A glutamate projecting from a helix, ringed by four consecutive residues of the binder's CDR2 loop, was the most distinctive feature of this site on a DUF1492 domain-containing protein from Lachnospiraceae. The binder was a 112-residue nanobody (VHH). All structures and changes in binding described here were predicted, and none was measured.

Target sequence: MTAKEYLMQLHILDTKIAQKIEEYEQLQSVVKGKGISYEGDRVQTSSDNIQEKCIVEYTDIEKNINSLIVQYIKRKDKIINEIHQLQDPRFIRILYDHYVPDKNHHTKCLEEIAVDMKYSYDRVRHMHGHALLAFQKIIKHDTQ

Starting nanobody: EVQLVESGGGLVQAGGSLRLSCVASGIDVSKRILAWYRQPPGNERDWVATIFVSEDLYADSVKGRFTVSRDNAKNTLYLQMNSLEPEDTATYYCWDLQMDIWGQGTLVTVSS

Residues were numbered sequentially along each chain, not by an antibody scheme. In the starting model, that glutamate, target Glu62, met binder Phe52, Val53, Ser54 and Glu55. Further along the helix, target Asn66 hydrogen-bonded with binder Thr50. A hydrophobic stretch formed by target Ile69, Val70 and Ile73 was covered by binder Tyr37, Trp47, Trp95, Leu97 and Trp102. Beyond it, target Asp77 formed a salt bridge with binder Arg45, while CDR3 reached a target loop at Lys103.

Each candidate was made by mutating the best nanobody so far, the parent, and was compared with it.

## Candidate 1: I33M+L57D

What I33M+L57D did to predicted binding was weaken it greatly. In the parent, Ile33 of CDR1 rested on target Tyr24, and Leu57 of CDR2 lay against target Lys63 and Asn66. The candidate could not be placed reliably, so its contacts were unknown. Methionine is more flexible than isoleucine, and aspartate replaces leucine's nonpolar surface with a charge. Either could have loosened the fit, and neither was kept.

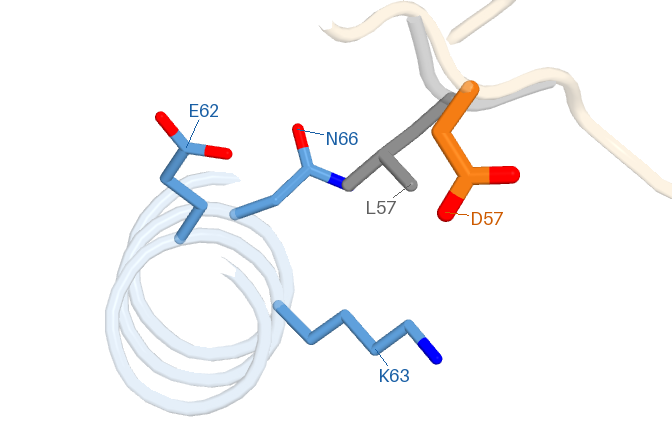
L57D laid onto the parent's pose, with the old side chain in gray, the new one in orange, and target Glu62, Lys63 and Asn66 in blue. In every panel, a dashed line is a polar contact in that particular model; the description keeps to bonds found in a majority of the models.

## Candidate 2: V53N+W95Y

V53N+W95Y versus the parent: much weaker in the prediction. Val53 of CDR2 had touched target Tyr58 and hydrogen-bonded through its backbone to target Glu62, while Trp95 of CDR3 had covered target Ile69 and Ile73. No dependable complex emerged. The smaller tyrosine may have covered those isoleucines poorly, but its effect could not be separated from that of V53N. The parent was retained.

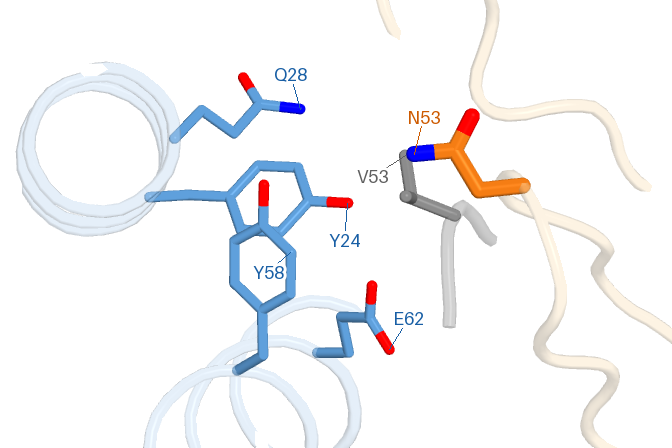
V53N laid onto the parent's pose, with target Tyr24, Gln28, Tyr58 and Glu62.

## Candidate 3: S54H+D100N

In essence, S54H+D100N boosted predicted binding. In CDR2, His54 hydrogen-bonded to target Glu62, as serine had, and its ring added packing against that residue and target Tyr58. In CDR3, Asn100 preserved the contact with target Lys103 and gained a hydrogen bond to its backbone, plausibly because an amide can donate hydrogen bonds where a carboxylate cannot.

Elsewhere, binder Glu44 and the backbone of binder Arg45 engaged target Asp77, and binder Glu55 reached target Lys63. This comparison could not divide the credit between the two mutations. Both were carried forward.

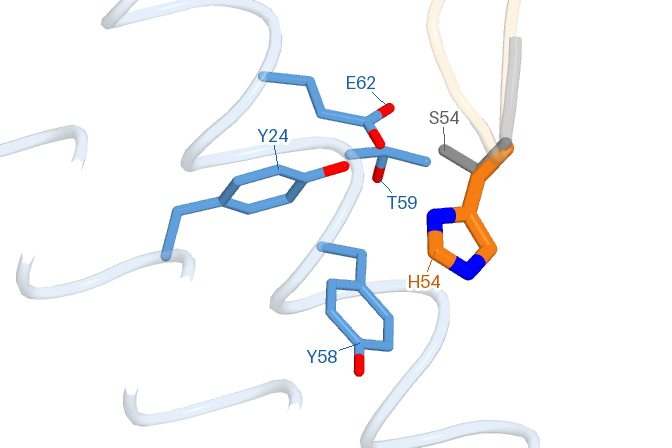
S54H with target Tyr24, Tyr58, Thr59 and Glu62.

## Candidate 4: V53G+E55S

The V53G+E55S candidate was evaluated against the new parent, and its predicted binding was judged far worse. Binder Val53 had by now only grazed target Tyr24, Gln28 and Glu62. Binder Glu55 had lain against target Thr59 and Lys63, close to the like charge of target Glu62. The candidate had no reliable placement. Glycine might have made CDR2 too flexible, or serine might have cost useful packing. The pair was dropped.

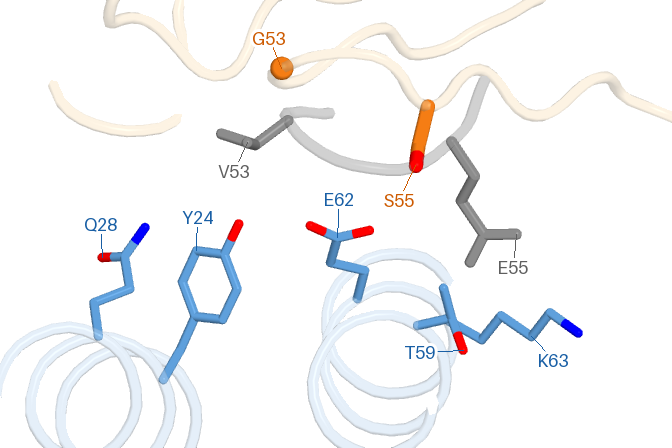
V53G+E55S laid onto the parent's pose, with target Tyr24, Gln28, Thr59, Glu62 and Lys63.

## Candidate 5: L57E

For the L57E candidate, modelled binding was far weaker than the parent's. Binder Leu57 had rested on target Lys63 and Asn66, and no trustworthy arrangement was found with glutamate. Although an acid might pair with that lysine, it would also bring more negative charge near target Glu62. Together with the candidate containing L57D, this suggested a need for nonpolar packing here, and leucine stayed.

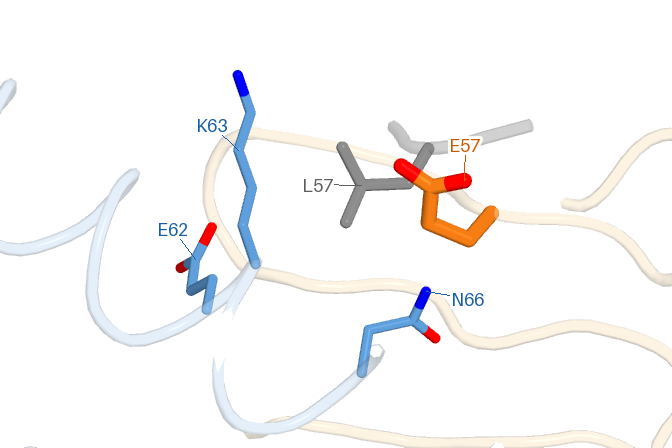
L57E with target Glu62, Lys63 and Asn66.

## Candidate 6: N100D

The effect of N100D on predicted binding was to weaken it. Binder Asn100 had packed against target Lys103 and bonded to its backbone, whereas aspartate merely brushed target Lys103 and His105. This reversion isolated a contribution from Asn100, which was kept. A hydrogen bond to the loop's main chain was apparently worth more than a negative charge near the lysine.

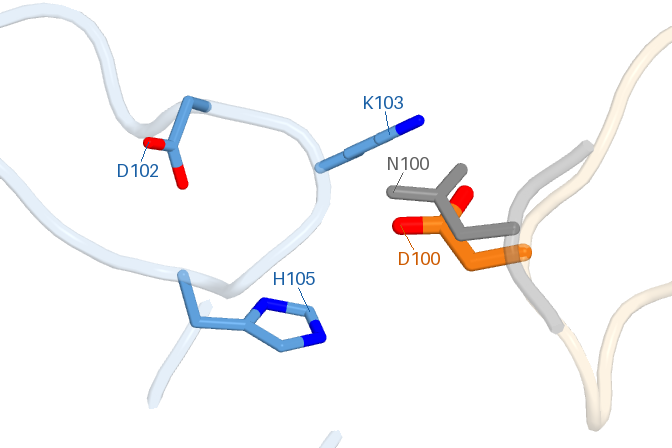
N100D with target Asp102, Lys103 and His105.

## Candidate 7: L97K

L97K against the parent: far weaker computed binding. Leu97 of CDR3 had contacted target Ile21 and Ile69, and the lysine version could not be positioned with confidence. A long, charged side chain would probably pay heavily for shedding water beside those isoleucines. The mutation was discarded.

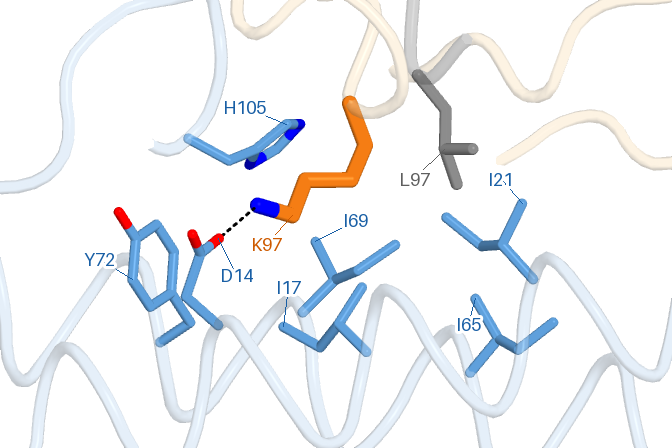
L97K with target Asp14, Ile17, Ile21, Ile65, Ile69, Tyr72 and His105.

## Candidate 8: V53G+H54S

What V53G+H54S did, essentially, was reduce predicted binding sharply. Binder Val53 had made only marginal contacts, but His54 beside it had lain against target Tyr58 and Glu62 and hydrogen-bonded to the latter. The resulting complex was too uncertain to interpret. Loss of the ring, a looser CDR2 backbone, or both could have been responsible, and the parent stood.

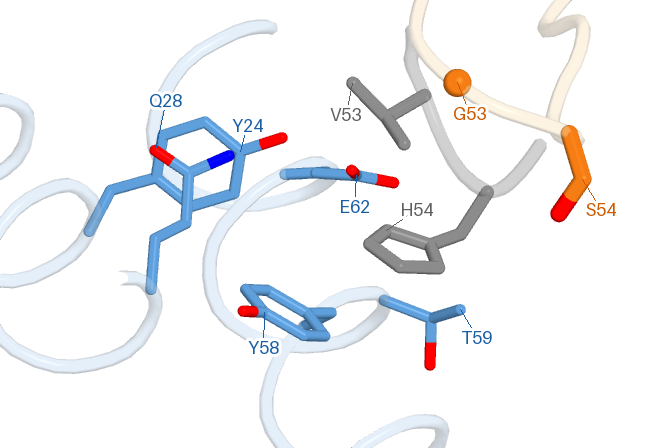
V53G+H54S laid onto the parent's pose, with target Tyr24, Gln28, Tyr58, Thr59 and Glu62.

## Candidate 9: F52S+V53H

When F52S+V53H was compared with the parent, its modelled binding was judged much worse. Binder Phe52 had spanned target Glu62, Ile65 and Asn66, a surface that serine is too small to cover, and histidine added bulk at the lightly engaged binder position 53. No credible binding mode emerged, and neither mutation could be blamed alone. Both were set aside.

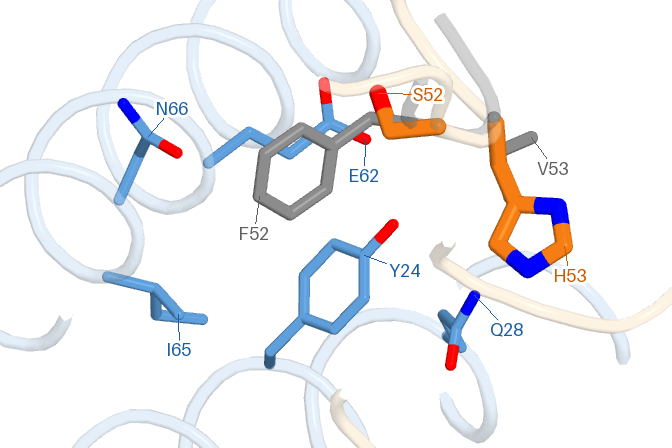
F52S+V53H laid onto the parent's pose, with target Tyr24, Gln28, Glu62, Ile65 and Asn66.

## Candidate 10: V53R

Assessed alone, V53R gave far weaker predicted binding than the parent, with no well-defined complex. The glancing contacts of binder Val53 with target Tyr24, Gln28 and Glu62 did not explain so large a loss. One inference, consistent with the asparagine, glycine and histidine candidates, was that a compact, branched side chain helped shape CDR2. Valine was retained.

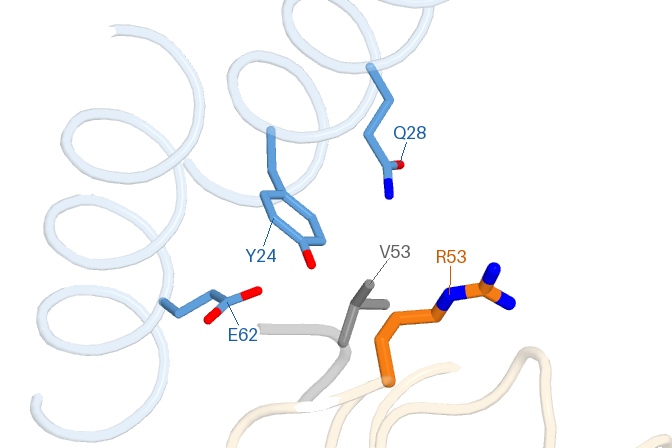
V53R laid onto the parent's pose, with target Tyr24, Gln28 and Glu62.

## Candidate 11: E55S

What E55S did to predicted binding was strengthen it. Binder Glu55 had touched target Thr59 and Lys63 while holding its charge near target Glu62. Ser55 gave up that packing and hydrogen-bonded to the target glutamate through both backbone and hydroxyl, probably turning a repulsion into an attraction. Binder Ile33 lost its contact with target Tyr24.

This candidate became the parent. Because candidate 4 differed from it only by V53G, that earlier loss could now be traced to the glycine.

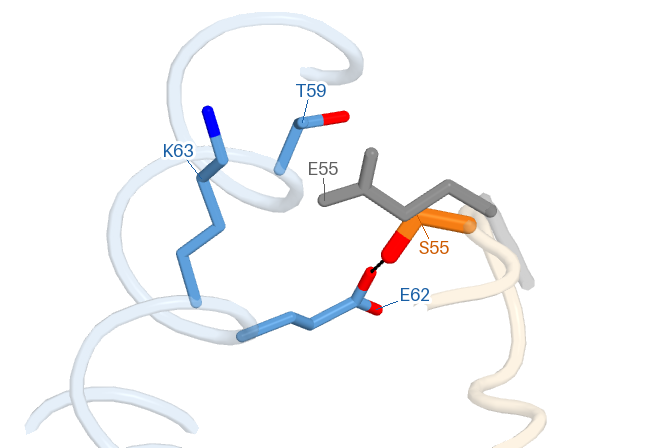
E55S with target Thr59, Glu62 and Lys63.

## Candidate 12: F52N

F52N versus the new parent: much weaker, as modelled. The ring of binder Phe52 had lain across target Glu62, Ile65 and Asn66, and with asparagine the nanobody found no convincing position. A short polar amide presumably could not replace that broad nonpolar surface. The mutation was not kept.

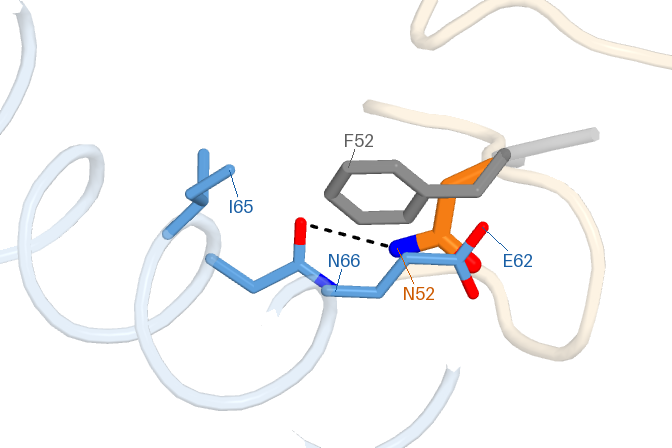
F52N with target Glu62, Ile65 and Asn66.

## Candidate 13: F52Y

Put simply, F52Y reduced predicted binding severely. Tyrosine preserved the ring that had met target Glu62, Ile65 and Asn66, yet no reliable complex was obtained. Its added hydroxyl may have lacked room or a hydrogen-bonding partner, which suggested that aromatic character alone was insufficient. Phenylalanine remained.

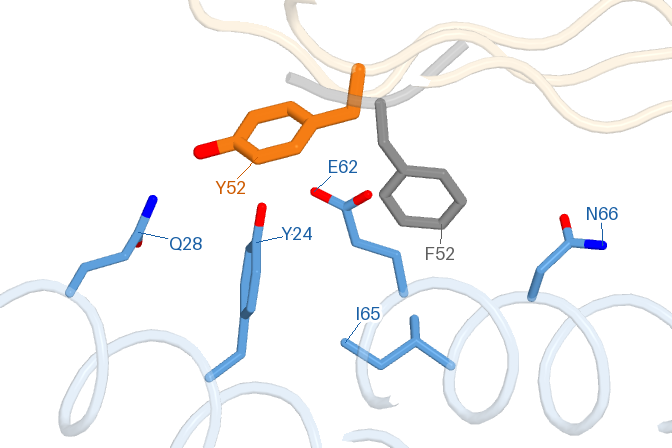
F52Y laid onto the parent's pose, with target Tyr24, Gln28, Glu62, Ile65 and Asn66.

## Candidate 14: L97N

The L97N candidate was weighed against the parent, and its computed binding was judged better. In this parent, binder Leu97 had contacted only target Ile69. Asn97 kept that contact and hydrogen-bonded through its backbone to target His105. Nearby, binder Met99 settled against target Lys103 and formed a main-chain hydrogen bond with the backbone of target Asn104, while binder Ile33 reached target Ile21.

In exchange, binder Glu44 left target Asp77, the binder's His54 side chain lost its bond to target Glu62, and binder Asn100 lost its bond to the target Lys103 backbone. A small neutral amide, unlike lysine, may have let CDR3 settle more closely against the target loop. L97N was carried forward.

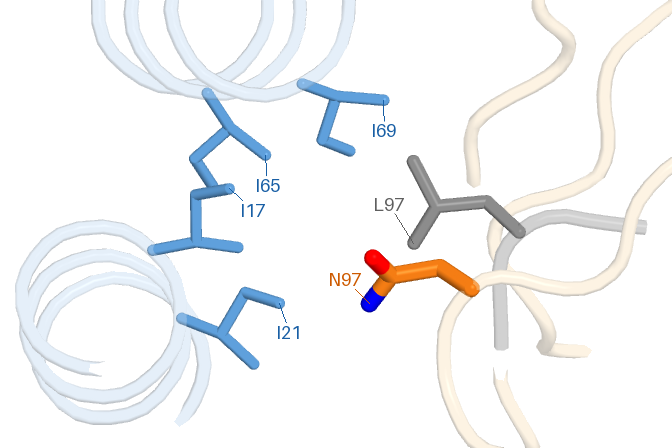
L97N with target Ile17, Ile21, Ile65 and Ile69.

## Candidate 15: F52P

With F52P, binding was expected to be far weaker than that of the new parent. Binder Phe52 had by then added target Tyr24 to its contacts with target Glu62, Ile65 and Asn66. Proline removed the aromatic ring and may also have distorted the CDR2 backbone. The candidate's placement was unresolved, and it was discarded.

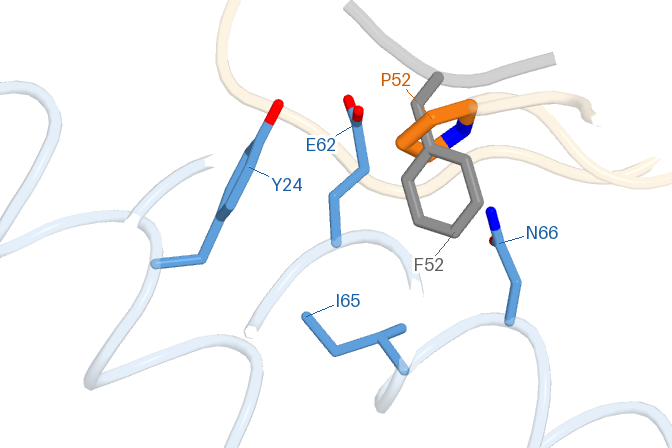
F52P with target Tyr24, Glu62, Ile65 and Asn66.

## Candidate 16: F52Q

The predicted effect of F52Q was to weaken binding greatly, and no new contacts could be assigned with confidence. Glutamine reaches further than asparagine, but its flexible, polar side chain was probably still a poor substitute for a flat ring against target Tyr24 and Ile65. The parent was unchanged.

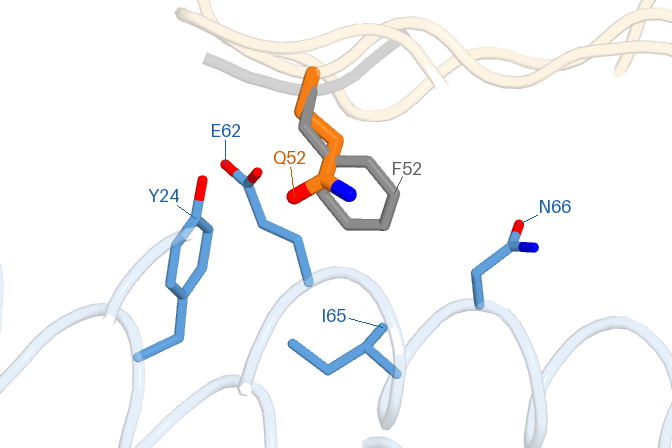
F52Q laid onto the parent's pose, with target Tyr24, Glu62, Ile65 and Asn66.

## Candidate 17: F52R+N97M

F52R+N97M relative to the parent: far weaker predicted binding, without a dependable structure. Arginine could in principle have paired with target Glu62, but it removed the binder's Phe52 ring. Methionine replaced binder Asn97, which had engaged target Ile69 and His105. Earlier results at position 52 made F52R a likely cause, although it was not isolated. Neither mutation was adopted.

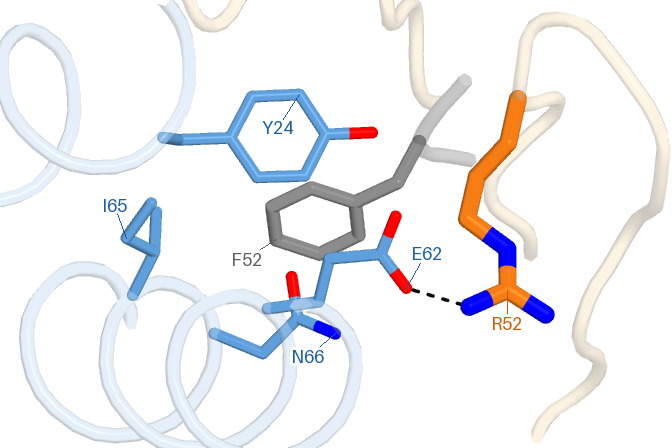
F52R laid onto the parent's pose, with target Tyr24, Glu62, Ile65 and Asn66.

## Final design and preferences of the site

The best design was candidate 14, which carried S54H+E55S+L97N+D100N. Its predicted binding was far better than that of the starting nanobody, and its interface was modelled with confidence.

Final nanobody: EVQLVESGGGLVQAGGSLRLSCVASGIDVSKRILAWYRQPPGNERDWVATIFVHSDLYADSVKGRFTVSRDNAKNTLYLQMNSLEPEDTATYYCWDNQMNIWGQGTLVTVSS

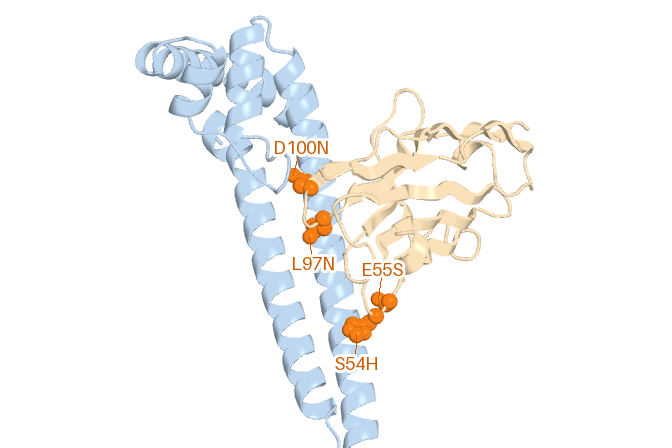
The whole final complex, with the target in pale blue, the binder in pale orange, and the side chains that differ from the start as orange spheres.

The predictions favored a largely nonpolar core along the target helix, with neutral polar residues at its edges. Binder Phe52 covered target Tyr24, Glu62, Ile65 and Asn66, and binder Leu57 lay on target Lys63 and Asn66. The binder's aromatic Tyr37, Trp47, Trp95 and Trp102 together covered target Ile69, Val70 and Ile73. Binder Thr50 and Arg45 kept their bonds to target Asn66 and Asp77, respectively, although neither they nor those four aromatics were tested individually.

Around target Glu62, the preferred binder had a small hydrogen-bond donor, serine, at position 55. It also had histidine at 54, against target Tyr24 and Tyr58, though that residue's own benefit was never isolated. Toward the target loop, asparagine was favored at binder positions 97 and 100. In the final model, binder Asn100 hydrogen-bonded to target Tyr72 and the backbones of target Pro101 and Asp102, while binder Met99 and Ile101 lay against target Lys103.

On the binder, the predictions argued against acids at positions 55, 57 and 100, even with a target lysine nearby, and against lysine at 97. They favored keeping Val53 despite its sparse contacts, and keeping Phe52, where even tyrosine was not tolerated.